# Designing a nanobody against the helical surface of an SSO6904 domain

The binder covers a mostly helical surface where aliphatic and aromatic side chains lie among polar and charged ones. This surface belongs to a calcium binding protein SSO6904 domain-containing protein from Sulfodiicoccus acidiphilus, and the sequence shown may be only one domain of it. All structures and binding effects here are computed, not measured.

Target: MMEDPDFKELRKFKGKVDVKGVESILQEVVSEIEMGSSVTNALIYVYSLHYSEVRSYRELFNVITKLMEKFAGKLGADNVANLIRDSLK

Starting nanobody: QVQLVESGGGLVQPGGSLRLSCAASRSVELFKFVGWYRQAPGKERESVASHFIGSPPRYADSVKGRFTISRDNAKNTVYLQMNSLKPEDTAVYYCTTWDSELGDLSWGQGTQVTVSS

Residues are numbered sequentially along each chain, not by an antibody scheme. Changes always refer to the binder. Each candidate is built from, and compared with, the best design so far, called the reference.

## CDR1, CDR3 and the target helices

What happens when the starting design receives F31L in CDR1 and L105F in CDR3?

Result: Predicted affinity is far higher, and both changes enter the reference. Binder Leu105 rests against target Ser48 and Tyr51, while Phe105 also reaches Ile44 and Tyr47. A broad, nonpolar ring probably suits this patch. Binder position 31 makes no stable contact before or after, although a contribution from it cannot be excluded.

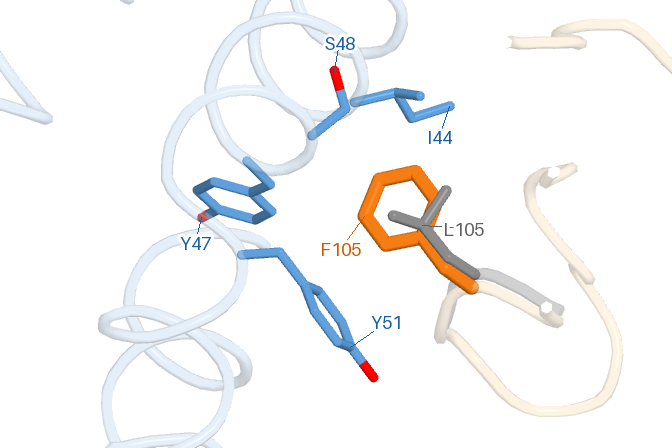
L105F is shown beside target Ile44, Tyr47, Ser48 and Tyr51, with the old side chain gray, the new one orange and the target residues blue. These views use one predicted model apiece and draw its polar contacts as dashes; a bond that most other predictions lack is treated as absent in the text.

How do D104E and F105L, both in CDR3, fare?

Result: The model ranks this candidate worse. Binder Glu104 keeps the salt bridge that Asp104 makes with target Arg58, but Leu105 retains only target Ser48 from the ring's patch. Binder Trp98 picks up target Tyr47, yet the lost ring packing seems to matter more.

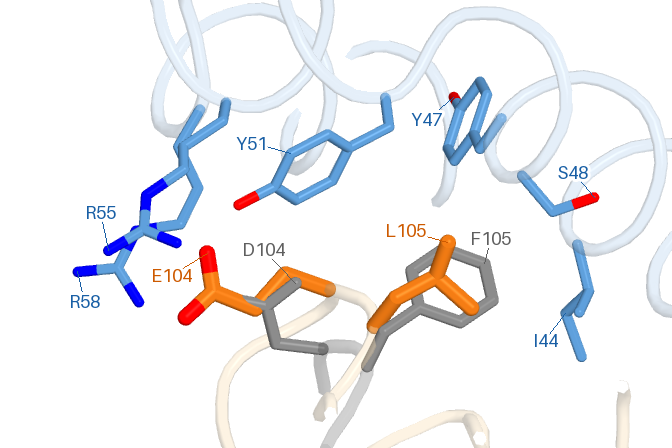
F105L and D104E are shown with target Ile44, Tyr47, Ser48, Tyr51, Arg55 and Arg58.

What do F33Y in CDR1 and G103Y in CDR3 do?

Result: Binding is more likely, by the model, and this becomes the reference. Binder Gly103 only grazes the target, whereas Tyr103 lies against target Asn62, Thr65 and Lys66. Binder Tyr33 keeps target Ile44 but gives up Ser48. Binder Ser50 and Trp98 also gain packing on target Tyr45 and Tyr47, respectively. The added coverage plausibly helps, though neither change is tested alone.

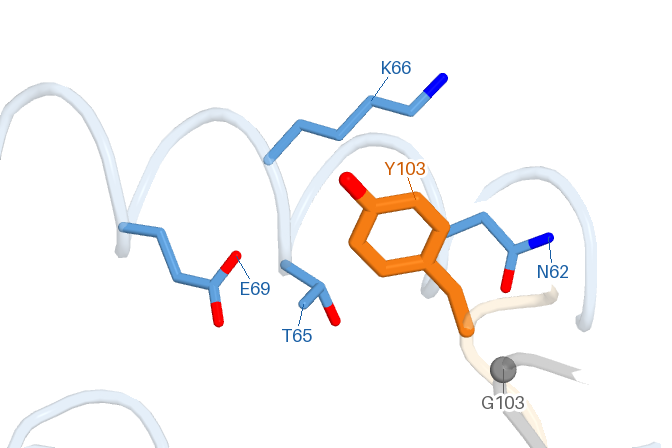
G103Y is shown with target Asn62, Thr65, Lys66 and Glu69.

What follows from Y103H and F105S in CDR3?

Result: Predicted affinity is much lower. Binder His103 merely brushes the area that Tyr103 covers, and Ser105 has no lasting contact. Binder Trp107 also loses its hydrogen bond to target Tyr51. These smaller, polar side chains apparently leave both patches poorly covered.

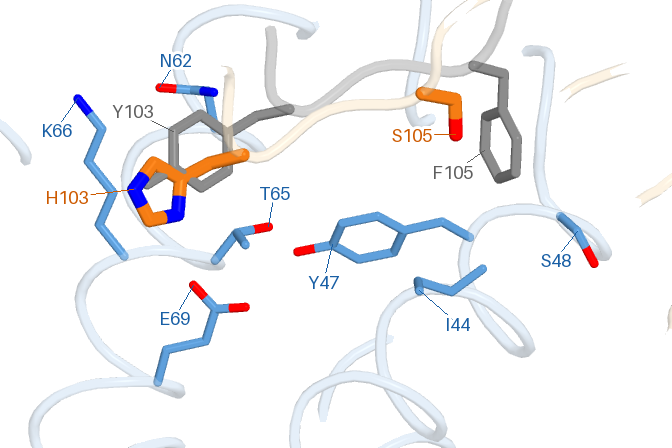
Y103H and F105S are shown with target Ile44, Tyr47, Ser48, Asn62, Thr65 and Lys66.

How does CDR3 respond to L102Q and D104Y?

Result: The predicted ranking is about level, so the reference stays. Binder position 102 skims target Arg58 and Asn62 as either leucine or glutamine. Binder Tyr104 gives up the salt bridge to target Arg58, but still packs there and adds packing and a hydrogen bond with target Tyr51. This suggests that the charge pair is replaceable.

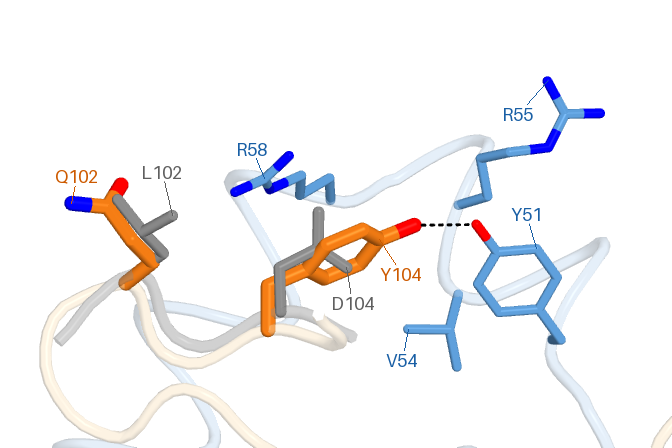
D104Y and L102Q are shown with target Tyr51, Val54, Arg55 and Arg58.

## CDR2, CDR3 and the area around target Tyr45

What is the effect of F52N and R58K in CDR2?

Result: The candidate ranks far worse in the model. Binder Lys58 preserves the arginine's salt bridge to target Glu32 and its packing on Tyr45. Binder Asn52 gains a hydrogen bond to target Asn41 but loses the phenylalanine's contacts with Ile44 and Tyr45, and binder Ser50 also leaves that tyrosine. The new polar contact is probably a poor trade for the ring.

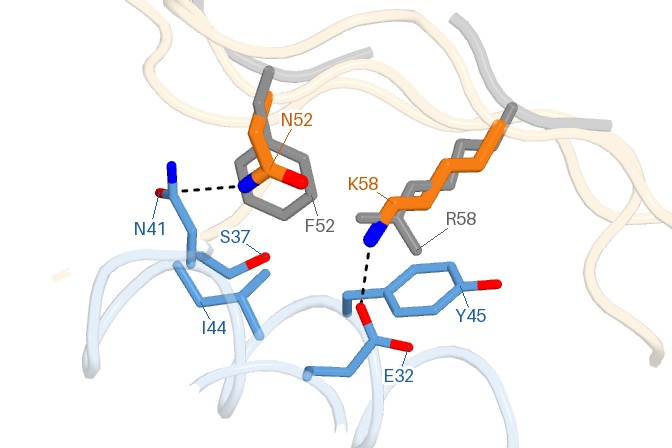
F52N and R58K are shown with target Glu32, Asn41, Ile44 and Tyr45.

What about R58Y in CDR2 with W98I in CDR3?

Result: By the model, binding is far less likely. In the reference, binder Arg58 pairs with target Glu32 and leans on Tyr45, while binder Trp98 covers target Ile44 and Tyr47. The candidate has no reliable predicted placement, so new contacts cannot be described. Losing the charge, the large ring or both may be responsible.

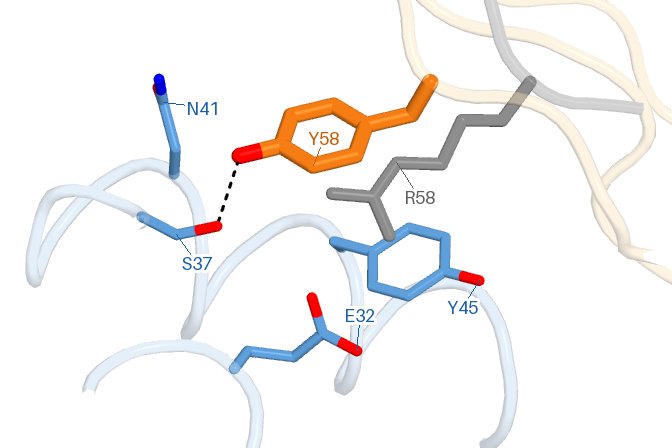
R58Y is shown with target Glu32, Ser37, Asn41 and Tyr45.

How do S50T in CDR2 and D104P in CDR3 compare with the reference?

Result: Predicted affinity falls steeply. Binder Thr50 meets target Tyr45 as the serine does. Binder Pro104 loses the aspartate's hold on target Arg58, and its neighbour Tyr103 comes away from target Asn62, Thr65 and Lys66. Proline restricts the backbone and may reshape the loop, a cost that new hydrogen bonds to target Ser48 evidently do not repay.

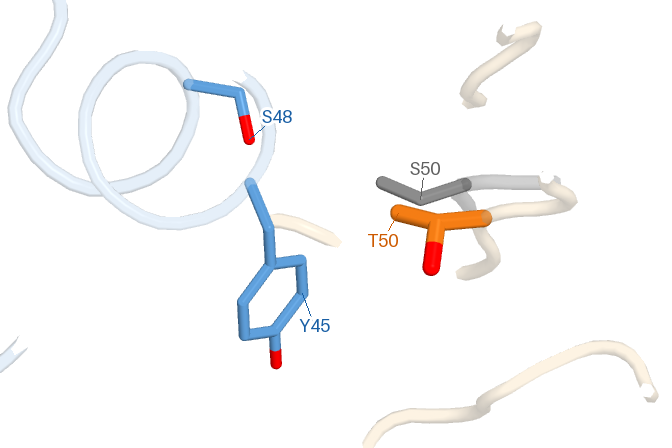
S50T is shown with target Tyr45 and Ser48.

What if S50T is paired with Y103Q in CDR3?

Result: Here the predicted ranking is worse. Binder Thr50 now only brushes target Tyr45 and Ser48, and Gln103 trades the tyrosine's packing for faint contact with target Asn62 and Thr65. Binder Trp98 also loses target Tyr47. A flexible, polar glutamine may cover this area less well than a ring, though the threonine could share the cost.

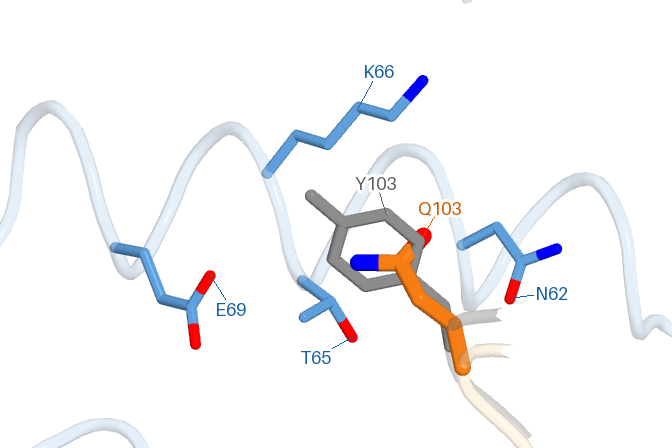
Y103Q is shown with target Asn62, Thr65, Lys66 and Glu69.

What comes of R58P in CDR2 and Y103R in CDR3?

Result: Predicted affinity is lower. Binder Pro58 stays against target Tyr45 but cannot pair with Glu32. Binder Arg103 keeps packing on target Thr65 and Lys66 and forms a salt bridge with Glu69, but it also brings positive charge close to that lysine. Repulsion and the missing Glu32 bridge may together outweigh the gain.

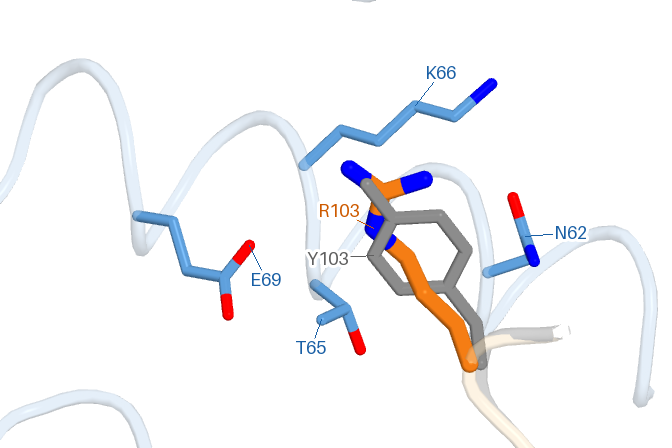
Y103R is shown with target Asn62, Thr65, Lys66 and Glu69.

How does the binder fare with S50N and R58G in CDR2?

Result: It is less likely to bind, by the model. Neither binder Asn50 nor Gly58 keeps a stable contact, so both positions release target Tyr45 and the bridge to target Glu32 disappears. The loop probably benefits from a side chain that supplies both charge and packing, as arginine does.

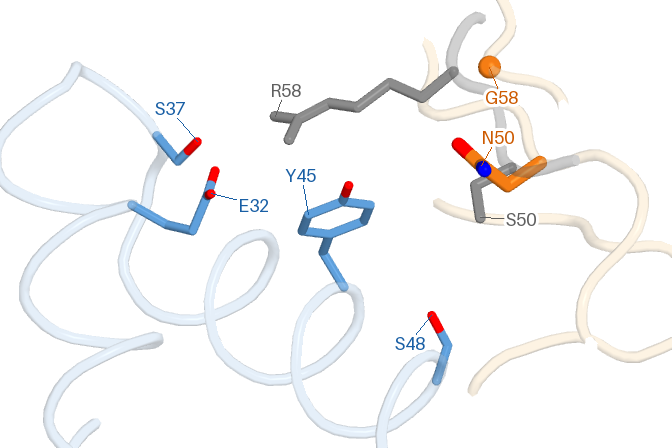
R58G and S50N are shown with target Glu32, Ser37, Tyr45 and Ser48.

## The ring positions of CDR2 and CDR3

What happens with F52Y in CDR2 and Y103F in CDR3?

Result: Predicted affinity is essentially unchanged, and the reference stays. Binder Tyr52 keeps target Asn41 but exchanges Ile44 and Tyr45 for Thr40. Binder Phe103 keeps target Asn62 and Thr65, leaves Lys66 and reaches Tyr47, Arg58 and Phe61. With new hydrogen bonds elsewhere, gains and losses may cancel, and the hydroxyl at binder position 103 appears dispensable.

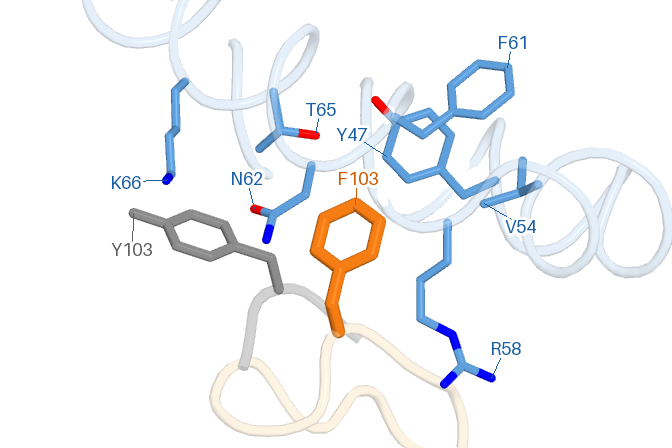
Y103F is shown with target Tyr47, Arg58, Phe61, Asn62, Thr65 and Lys66.

What do Y103W and F105Y do in CDR3?

Result: The model ranks the pair far worse. Binder Trp103 shifts to target Thr65 and Glu69, leaving Asn62 and Lys66. Binder Tyr105 keeps the phenylalanine's packing and adds hydrogen bonds to the target backbone at Ile44 and Ser48, while binder Trp98 loses target Tyr47. These contacts do not readily explain so large a drop.

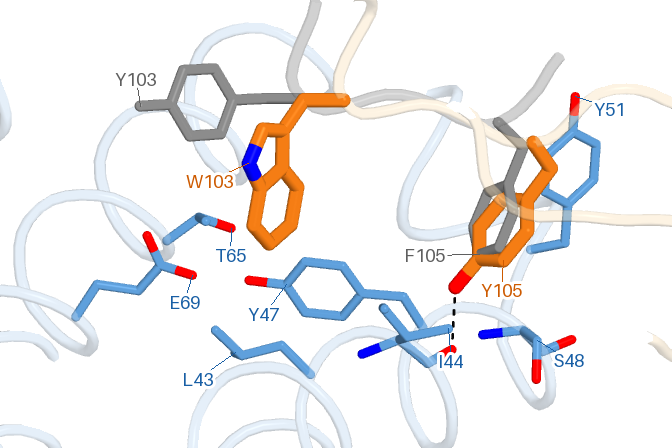
F105Y and Y103W are shown with target Ile44, Tyr47, Ser48, Tyr51, Thr65 and Glu69.

And Y103F together with F105Y?

Result: Predicted affinity is again much lower. Binder Phe103 holds target Asn62 and Thr65 but not Lys66. Binder Tyr105 makes the same backbone hydrogen bonds, and Trp98 again loses target Tyr47. Because Y103F is tolerated alongside F52Y, suspicion falls on F105Y. Burying a hydroxyl here may cost more than its hydrogen bonds return.

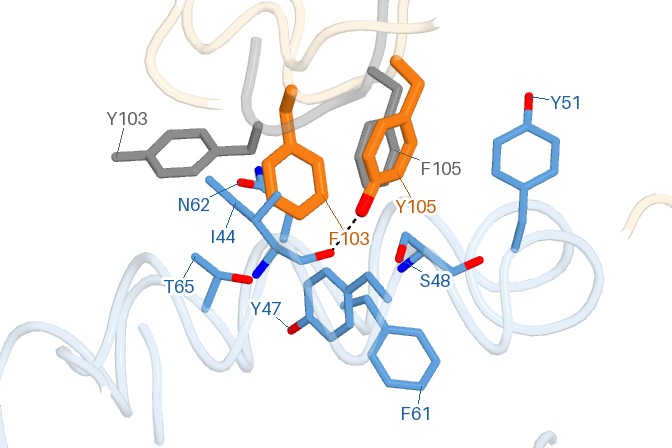
F105Y and Y103F are shown with target Ile44, Tyr47, Ser48, Tyr51, Asn62 and Thr65.

## CDR1 alongside CDR3

How do Y33E in CDR1 and Y103L in CDR3 perform?

Result: The candidate is about as likely to bind, by the model, and is not carried forward. Binder Glu33 packs against target Ile44 as the tyrosine does. Binder Leu103 keeps target Asn62 and Lys66, though not Thr65. Neither position seems to require a ring.

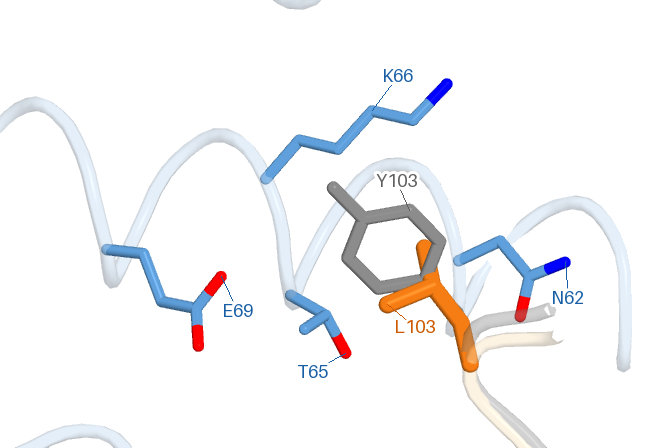
Y103L is shown with target Asn62, Thr65, Lys66 and Glu69.

What is the effect of K32P in CDR1 and F105W in CDR3?

Result: The predicted ranking is worse. Binder Pro32 loses the lysine's faint contact with target Thr40 and Asn41. Binder Trp105 keeps target Tyr47 and Tyr51 and reaches Val54, but leaves Ile44 and Ser48. Binder Tyr37 and Trp107 lose their hydrogen bonds to the target's Ser48 backbone and Tyr51, respectively. The larger ring may disturb its neighbours, though proline could also contribute.

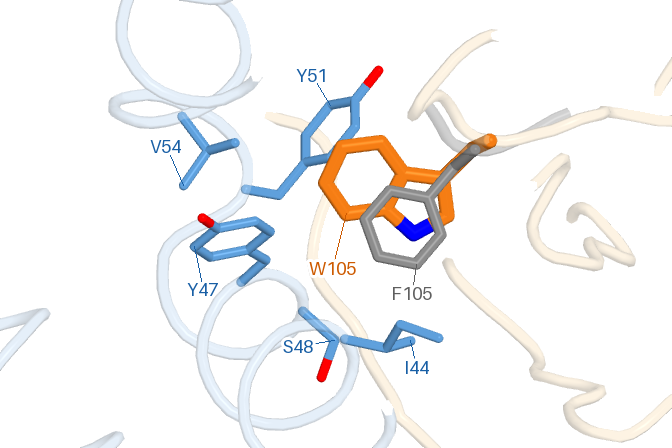
F105W is shown with target Ile44, Tyr47, Ser48, Tyr51 and Val54.

What follows from K32N in CDR1 and D104N in CDR3?

Result: Predicted affinity is higher, and both changes enter the reference. Binder Asn32 replaces the lysine's glancing contact with a hydrogen bond to target Asn41, a natural pairing of amides. Binder Asn104 loses the salt bridge and only grazes target Arg58. The new hydrogen bond is a plausible source of the gain, but the two changes are not separated.

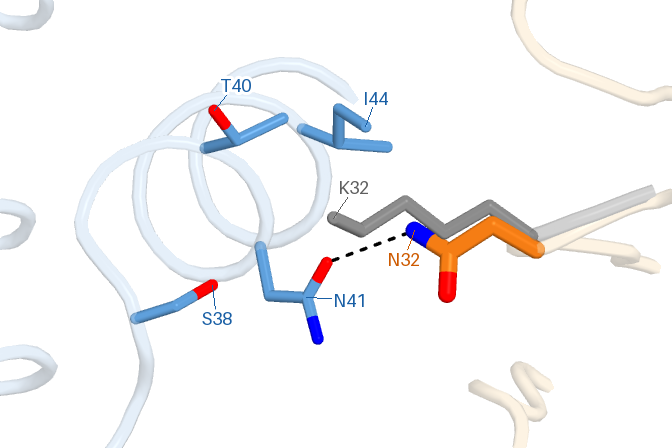
K32N is shown with target Ser38, Thr40, Asn41 and Ile44.

## The whole interface

The best design carries F31L, K32N, F33Y, G103Y, D104N and L105F. It ranks far better than the start in the model, and its interface is predicted with confidence.

Final sequence: QVQLVESGGGLVQPGGSLRLSCAASRSVELLNYVGWYRQAPGKERESVASHFIGSPPRYADSVKGRFTISRDNAKNTVYLQMNSLKPEDTAVYYCTTWDSELYNFSWGQGTQVTVSS

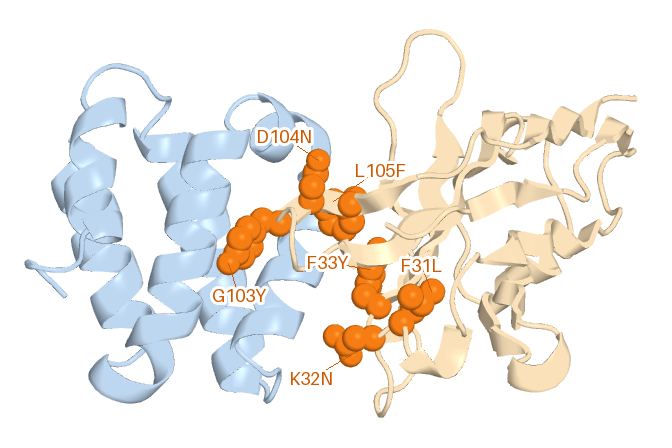
The final complex is shown with the target pale blue, the binder pale orange and the side chains that differ from the start as orange spheres.

Because the changes come in pairs, preferences at single positions remain inferences. The predictions most consistently favor phenylalanine at binder position 105, covering target Ile44, Tyr47, Ser48 and Tyr51. Around it, binder Trp98 adds packing, and framework residues Tyr37 and Trp107 supply both packing and hydrogen bonds.

In CDR2, they favor a ring at position 52, small Ser50 against target Tyr45, and Arg58 to pair with target Glu32. Binder position 103 suits tyrosine against target Asn62, Thr65 and Lys66, with phenylalanine or leucine apparently tolerated. Asparagine at binder position 32 can hydrogen bond to target Asn41, while binder position 33 seems permissive and 104 need not be acidic.

The predictions argue against smaller, larger or hydroxyl-bearing replacements for binder Phe105, proline at 104, histidine, glutamine or arginine at 103, and removing the positive charge at 58. Across this surface, they tend to favor well-fitted nonpolar packing, with polar contacts added where that packing is preserved.